Interviewer: How does a nanobody grip a largely helical site that mixes greasy and aromatic side chains with charges and exposed backbone? Our target is a Dyella antitoxin Xre/MbcA/ParS-like toxin-binding domain-containing protein.

Target sequence: MDSSLISDCAAHVLSIAENLSGDHDRAVAWLKESLATFDGKSALELIAEGRTDAVLRYLASIESGYVG

Starting nanobody: QVQLVETGGGLVQTGGSLRLSCKASGRTDNIVYMGWFRQAPGKERDFVAKIRWSTGSTTYADSVKGRFTISRDNASNMVYLLMNNLKPEDTAVYYCAAIILGSDKPIGPDGYQYWGQGTQVTVSS

Predicted structure:
């Protein structure tokens, strides 16, 4: 994947995470954190692998909050 | 990991008030939502109220709107439920719940990952 495309995807994902967390530094920390829901990979690693859609689906599930 | 602990439940007469509290501890850096649910005997767990942690925006179930108020204190990681004009129908175990960005817990029903053990509210005639 082109490094420019990875940067654009990461910026997009970071923007969403920042809105959810309310803090830039915490969103950046999350982006680098290995998660079990990502099979031990970070969101950045998924983006670099071309799997940005998986990261976006995770964030959408968090954003919904409650359905009922 | 995150732990949620509810306090403030008890016995109150119809028309009375109670304030429930929930303390979140552990990895609480990225709380997205906190909320209150309740479960009466023989019934399913029902949504009561939620608050978007970063903005303070609130949502209520129709059955409690105008009577209950959810609020938060970001500095102490506390969420509160002020319950006014209580009715016998409000009798239930009340649960605090949370959605946290970066949690290792799977997304559960309704999206909430962490749940407290509950606090009993009993409203007498």
């Amino acid at each position: 994947m082109d490094s420019s495309l990875i940067s654009d995807c990461a910026a997009h994902v970071l923007s969403i995470a920042e809105n959810l967390s309310g803090d830039h530094d915490r969103a950046v920390a999350w982006l680098k954190e290995s998660l079990a829901t990502f099979d031990g990979k970070s969101a950045l690693e998924l983006i670099a692998e071309g799997r940005t859609d998986a990261v976006l689906r995770y964030l959408a599930s968090i954003e919904s909050g409650y359905v009922g | 990991q995150v732990q949620l602990v509810e306090t403030g439940g008890g016995l109150v007469q119809t028309g009375g008030s109670l304030r429930l509290s929930c303390k979140a501890s552990g990895r609480t850096d990225n709380i997205v939502y906190m909320g209150w649910f309740r479960q009466a005997p023989g019934k399913e767990r029902d949504f009561v109220a939620k608050i978007r942690w970063s903005t303070g925006s609130t949502t209520y179930a129709d059955s409690v709107k105008g009577r209950f108020t959810i609020s938060r204190d970001n500095a102490s990681n506390m969420v509160y439920l002020l319950m006014n004009n209580l009715k016998p129908e409000d009798t239930a175990v009340y649960y605090c719940a949370a959605i946290i960005l970066g949690s290792d817990k799977p997304i559960g029903p309704d999206g909430y990952q962490y749940w407290g053990q509950g606090t009993q509210v009993t409203v007498s005639s």

Designer: It has to cover the nonpolar surface without stranding polar groups. All structures and binding effects here are computed predictions, not experimental results. Numbering runs sequentially along each chain, and every change is made to the binder's parent sequence, the best design so far.

Interviewer: Would you expect R27V+N30F to loosen the binder's hold?

Designer: Yes, the predicted hold loosens. In CDR1, R27 forms a salt bridge with target E33, while N30 hydrogen-bonds to target R26. Nonpolar side chains can do neither, which may explain why no reliable complex emerges.

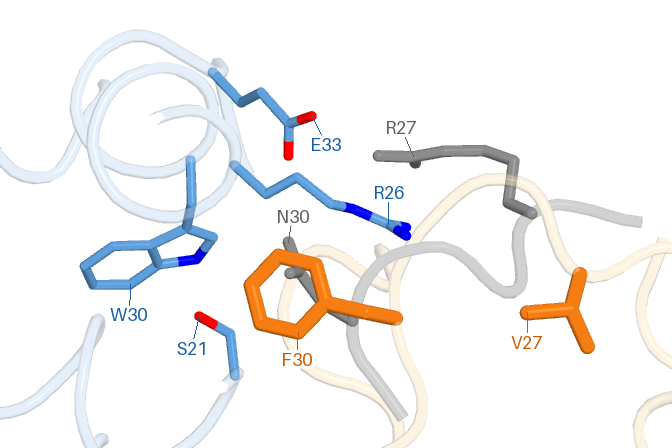
R27V+N30F near target S21, R26, W30 and E33, with old side chains gray, new ones orange and target residues blue. Each close-up shows one of several predicted models, with close polar atoms joined by dashes; some don't hold up in repeat predictions, and the text doesn't count them.

Interviewer: Gain, loss or no change from Y33R+D110N?

Designer: Essentially no predicted change, so the parent sequence stays. Arginine keeps tyrosine's hydrogen bond to the target's E63 backbone and adds one at I62. Binder positions 110 and 112 lose packing against target Y66, perhaps offsetting that.

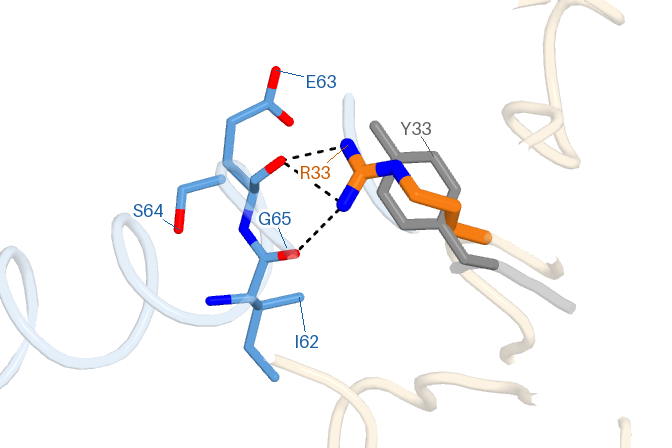
Y33R beside target I62, E63, S64 and G65.

Interviewer: Is I107L+D110N an upgrade over the parent sequence?

Designer: No, it's a sideways move in modelled binding. In CDR3, either residue at 107 only grazes target S61 and I62. N110 gains a hydrogen bond to the target's V67 backbone, but several binder aromatics lose their contact with target Y66.

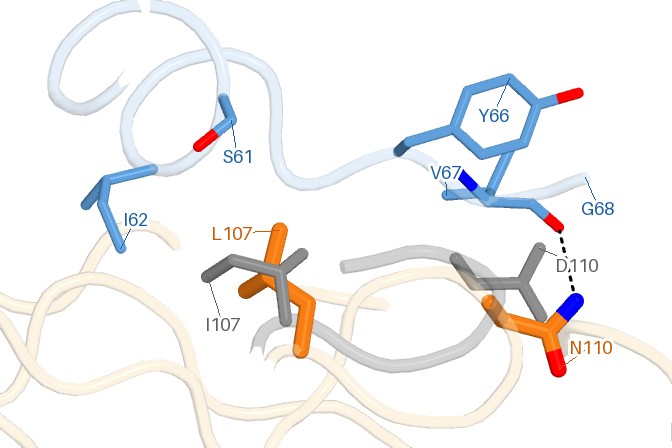
I107L+D110N beside target S61, I62, Y66 and V67.

Interviewer: Should R52S+G111S weaken the grip?

Designer: Yes, it's predicted to weaken. R52 in CDR2 hydrogen-bonds to target N19, including its backbone, whereas G111 has no steady contact. Serine may be too short to replace arginine, but the pose is uncertain and either change could matter.

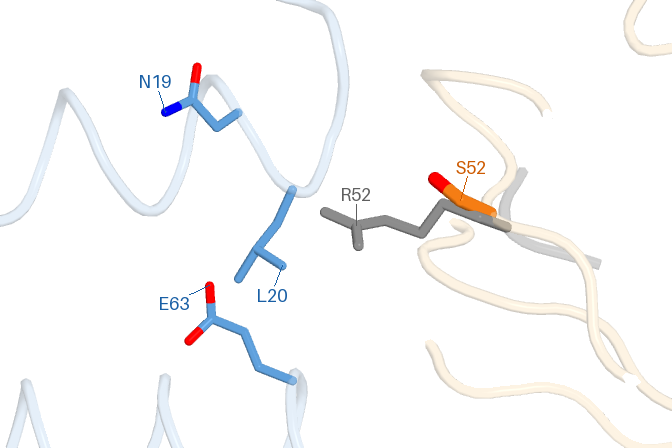
R52S beside target N19, L20 and E63.

Interviewer: Gain, loss or no change from Y33E+L101E?

Designer: A large predicted loss, with no dependable pose. L101 in CDR3 nestles against target A17, W30 and Y58, where burying a carboxylate is probably costly. The Y33 ring that rests on target G65 disappears too.

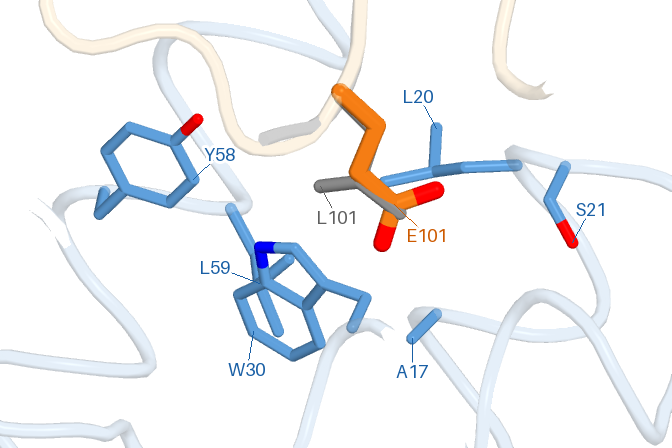
L101E laid onto the parent sequence's pose, near target A17, W30 and Y58.

Interviewer: Is Y33V+I99V an upgrade?

Designer: Yes, a predicted upgrade, and both changes enter the parent sequence. V33 gives up tyrosine's contacts, and V99 keeps target I62 but loses G65. Binder I107 now packs against target I62. Smaller side chains may let CDR3 settle better, though the contacts don't clearly explain the gain.

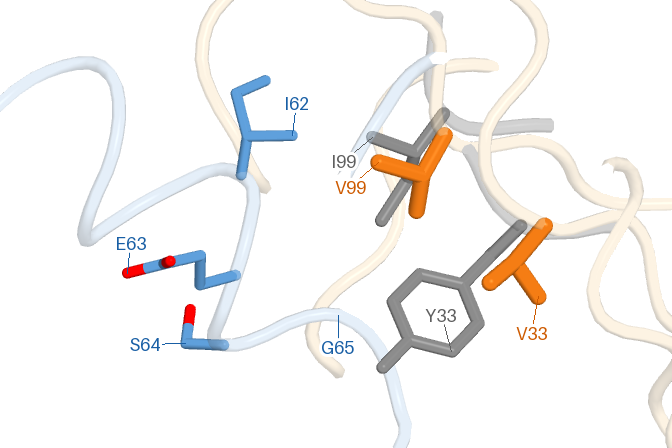
Y33V+I99V beside target I62, E63, S64 and G65.

Interviewer: Would you expect S54N+L101V to loosen the hold?

Designer: Yes, the computed hold loosens greatly, and the placement becomes uncertain. S54 only brushes target S21 and G22, while L101 sits against target A17 and W30. Valine stays nonpolar but plausibly cannot reach as far.

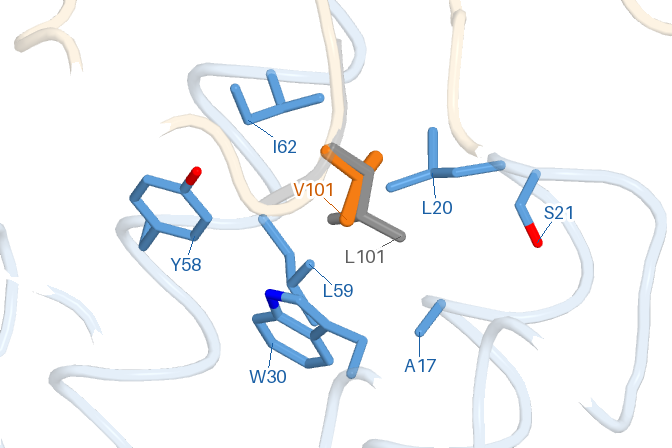
L101V among target A17, L20, W30 and Y58.

Interviewer: Gain, loss or no change from N30S+Q113N?

Designer: A large computed loss. Both side chains shorten. Q113 hardly meets target I62, so I suspect the loss of N30's fit against target S21 and R26, though there is no trustworthy pose to check.

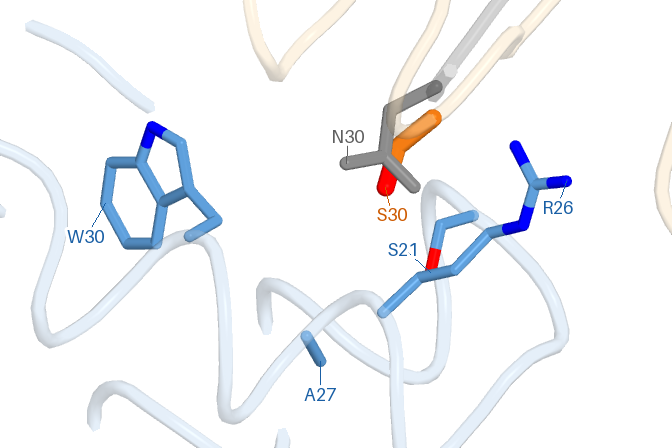
N30S beside target S21, R26, A27 and W30.

Interviewer: Does S103G+Y112F improve on the parent sequence?

Designer: Yes, predicted binding improves, and both changes carry forward. Position 103 hydrogen-bonds to target Y58 through its backbone, which glycine preserves. F112 loses tyrosine's contact with target Y66, while binder N30 gains a bond to the target's R26 backbone. Glycine may ease the loop's turn, but neither change is isolated.

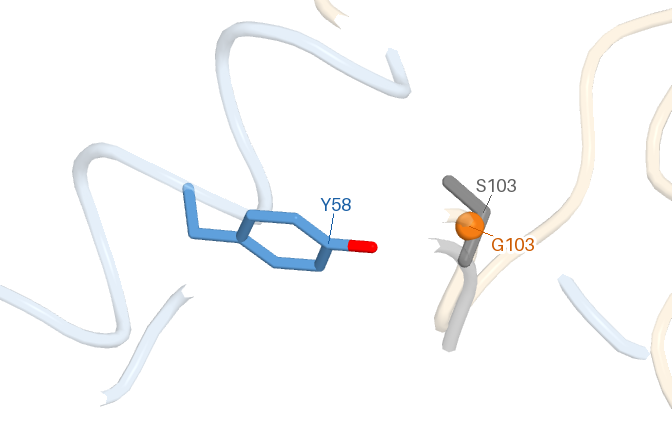
S103G beside target Y58.

Interviewer: Should V32F+R52W weaken the grip?

Designer: Yes, the modelled grip weakens sharply. V32 fits against target L20 and I62, and R52 now hydrogen-bonds to target Y66 and the N19 backbone. Bulky rings could crowd the site and disrupt those bonds, although their placement is unresolved.

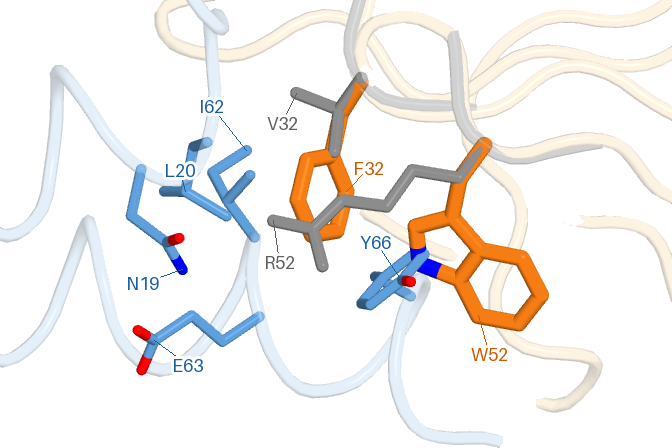
V32F+R52W laid onto the parent sequence's pose, near target N19, L20, I62 and Y66.

Interviewer: Gain, loss or no change from D29G+L101F?

Designer: A large predicted loss, without a convincing complex. D29 bonds to target R26 through its backbone, which glycine could retain but make more mobile. Phenylalanine may be too broad for leucine's place against target A17 and W30.

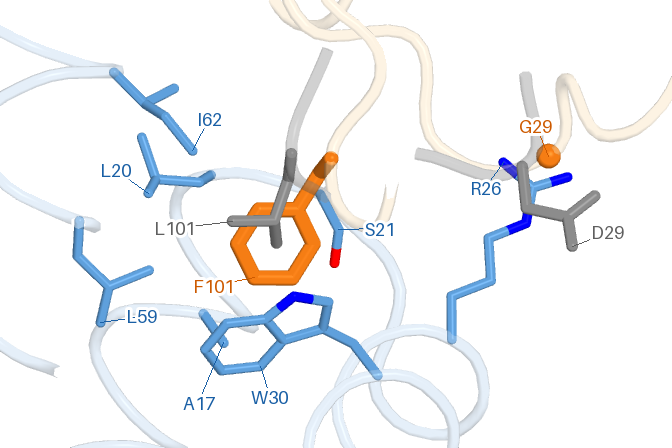
D29G+L101F near target A17, R26 and W30.

Interviewer: Is I100T+L101F an upgrade?

Designer: No, it's a steep predicted downgrade, and the binder has no clear placement. I100 only skims target Y58 and I62. Phenylalanine at 101 is shared with the previous variant, strengthening the suspicion that its ring fits poorly.

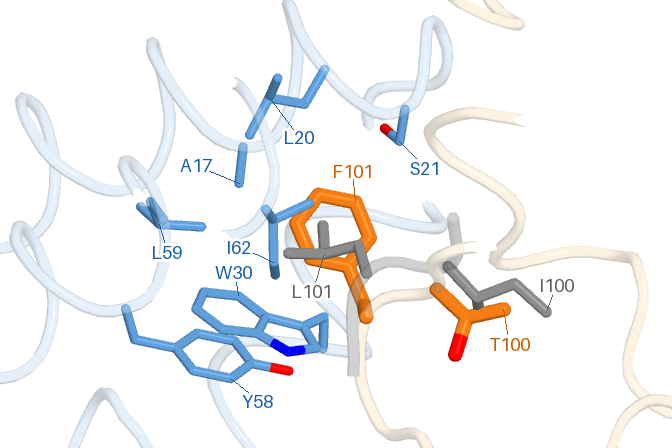
I100T+L101F near target A17, W30, Y58 and I62.

Interviewer: Would you expect L101M+G103D to loosen the hold?

Designer: Yes, the predicted hold is far looser. Methionine keeps target A17 and W30 and even reaches L20 and L59. However, D103 loses the backbone bond to target Y58, and binder N30 loses its bond to the target's R26 backbone. Broader packing apparently doesn't compensate.

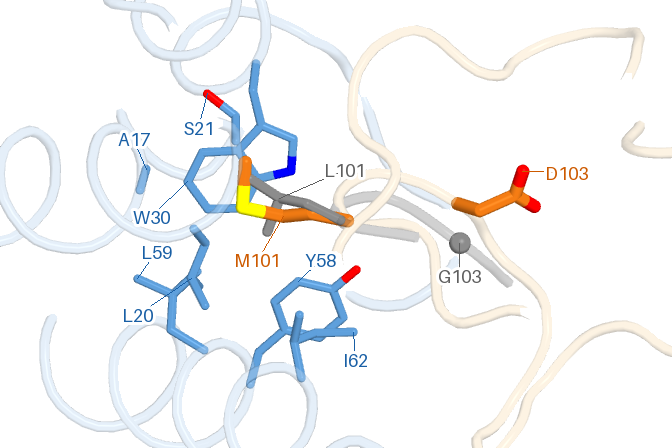
L101M+G103D near target A17, L20, W30, Y58 and L59.

Interviewer: Gain, loss or no change from V33I+S54A?

Designer: A loss in modelled binding. In this parent sequence V33 packs against target Y66, which the larger isoleucine only grazes. Position 54 sheds its hydroxyl and a faint contact with target N19. Either could contribute.

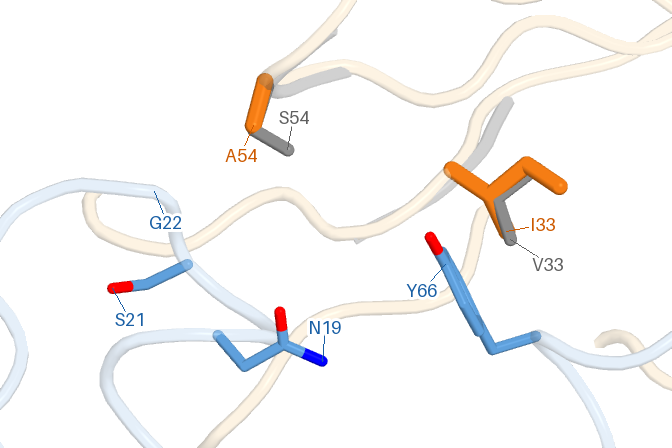
V33I+S54A near target N19, S21, G22 and Y66.

Interviewer: Is L101Y+G103F an upgrade?

Designer: No, it's a major computed downgrade, with no reliable pose. Rings replace both the leucine against target A17 and W30 and the glycine bonded to target Y58. That is probably too much bulk for this stretch of CDR3.

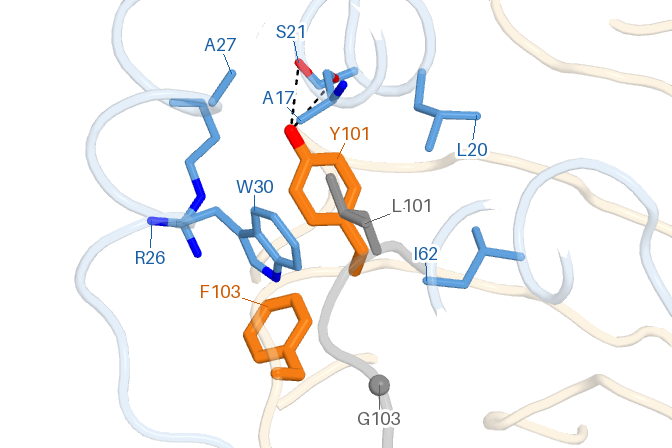
L101Y+G103F near target A17, L20, R26 and W30.

Interviewer: Should K105Q+I107V weaken the grip?

Designer: No, the predicted grip tightens, and both changes join the parent sequence. V107 packs against target S61 as well as I62, and binder N30 gains a hydrogen bond to target S21. Position 105 has no steady contact either way. Valine may sit more snugly on the helix, though removing lysine's charge could also help.

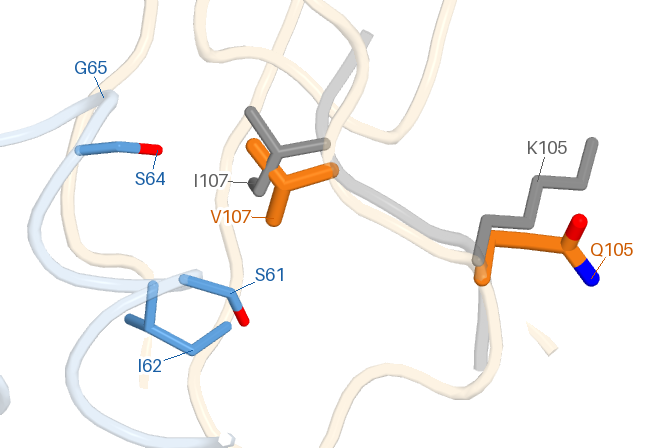
K105Q+I107V near target S61, I62, S64 and G65.

Interviewer: Gain, loss or no change from R27P+G103Y?

Designer: A large predicted loss. Proline gives up the salt bridge to target E33, and Y103 merely brushes target Y58 where glycine hydrogen-bonds. Binder N30 also loses its bond to target S21. New packing by binder L101 and D104 seems too little to make up for that.

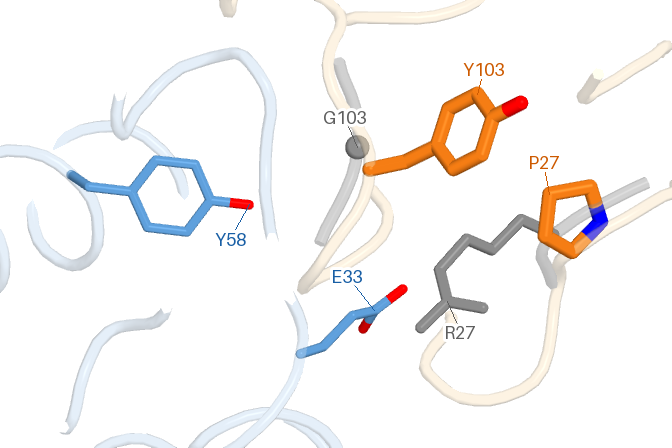
R27P+G103Y beside target E33 and Y58.

Interviewer: Which design comes out best overall?

Designer: The one carrying Y33V+I99V+S103G+K105Q+I107V+Y112F. Its predicted binding is far better than the starting nanobody's, with moderate confidence in the interface.

Final sequence: QVQLVETGGGLVQTGGSLRLSCKASGRTDNIVVMGWFRQAPGKERDFVAKIRWSTGSTTYADSVKGRFTISRDNASNMVYLLMNNLKPEDTAVYYCAAVILGGDQPVGPDGFQYWGQGTQVTVSS

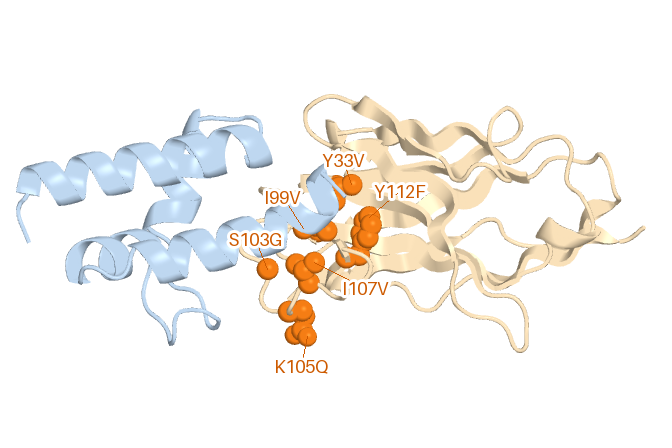
The final complex, with the target pale blue, the binder pale orange and side chains that differ from the start as orange spheres.

Interviewer: So what does this target want from a binder?

Designer: The changes come in pairs, so individual preferences are inferences. The predictions favor leucine at 101 against target A17 and W30, followed by glycines whose backbones bond to target Y58. They favor compact valines at 32, 99 and 107 around target I62, and another at 33.

They also favor keeping the polar partners: R27 for target E33, N30 for target S21 and R26, and R52 beside target Y66. Binder K50 and G111 add hydrogen bonds to the backbone near the target's C-terminus.

They argue against replacing L101 with something charged, shorter or aromatic, adding bulk at 32 or 103, and stripping CDR1 of its polar contacts. On this surface, a close fit that preserves hydrogen bonds appears to matter more than larger side chains.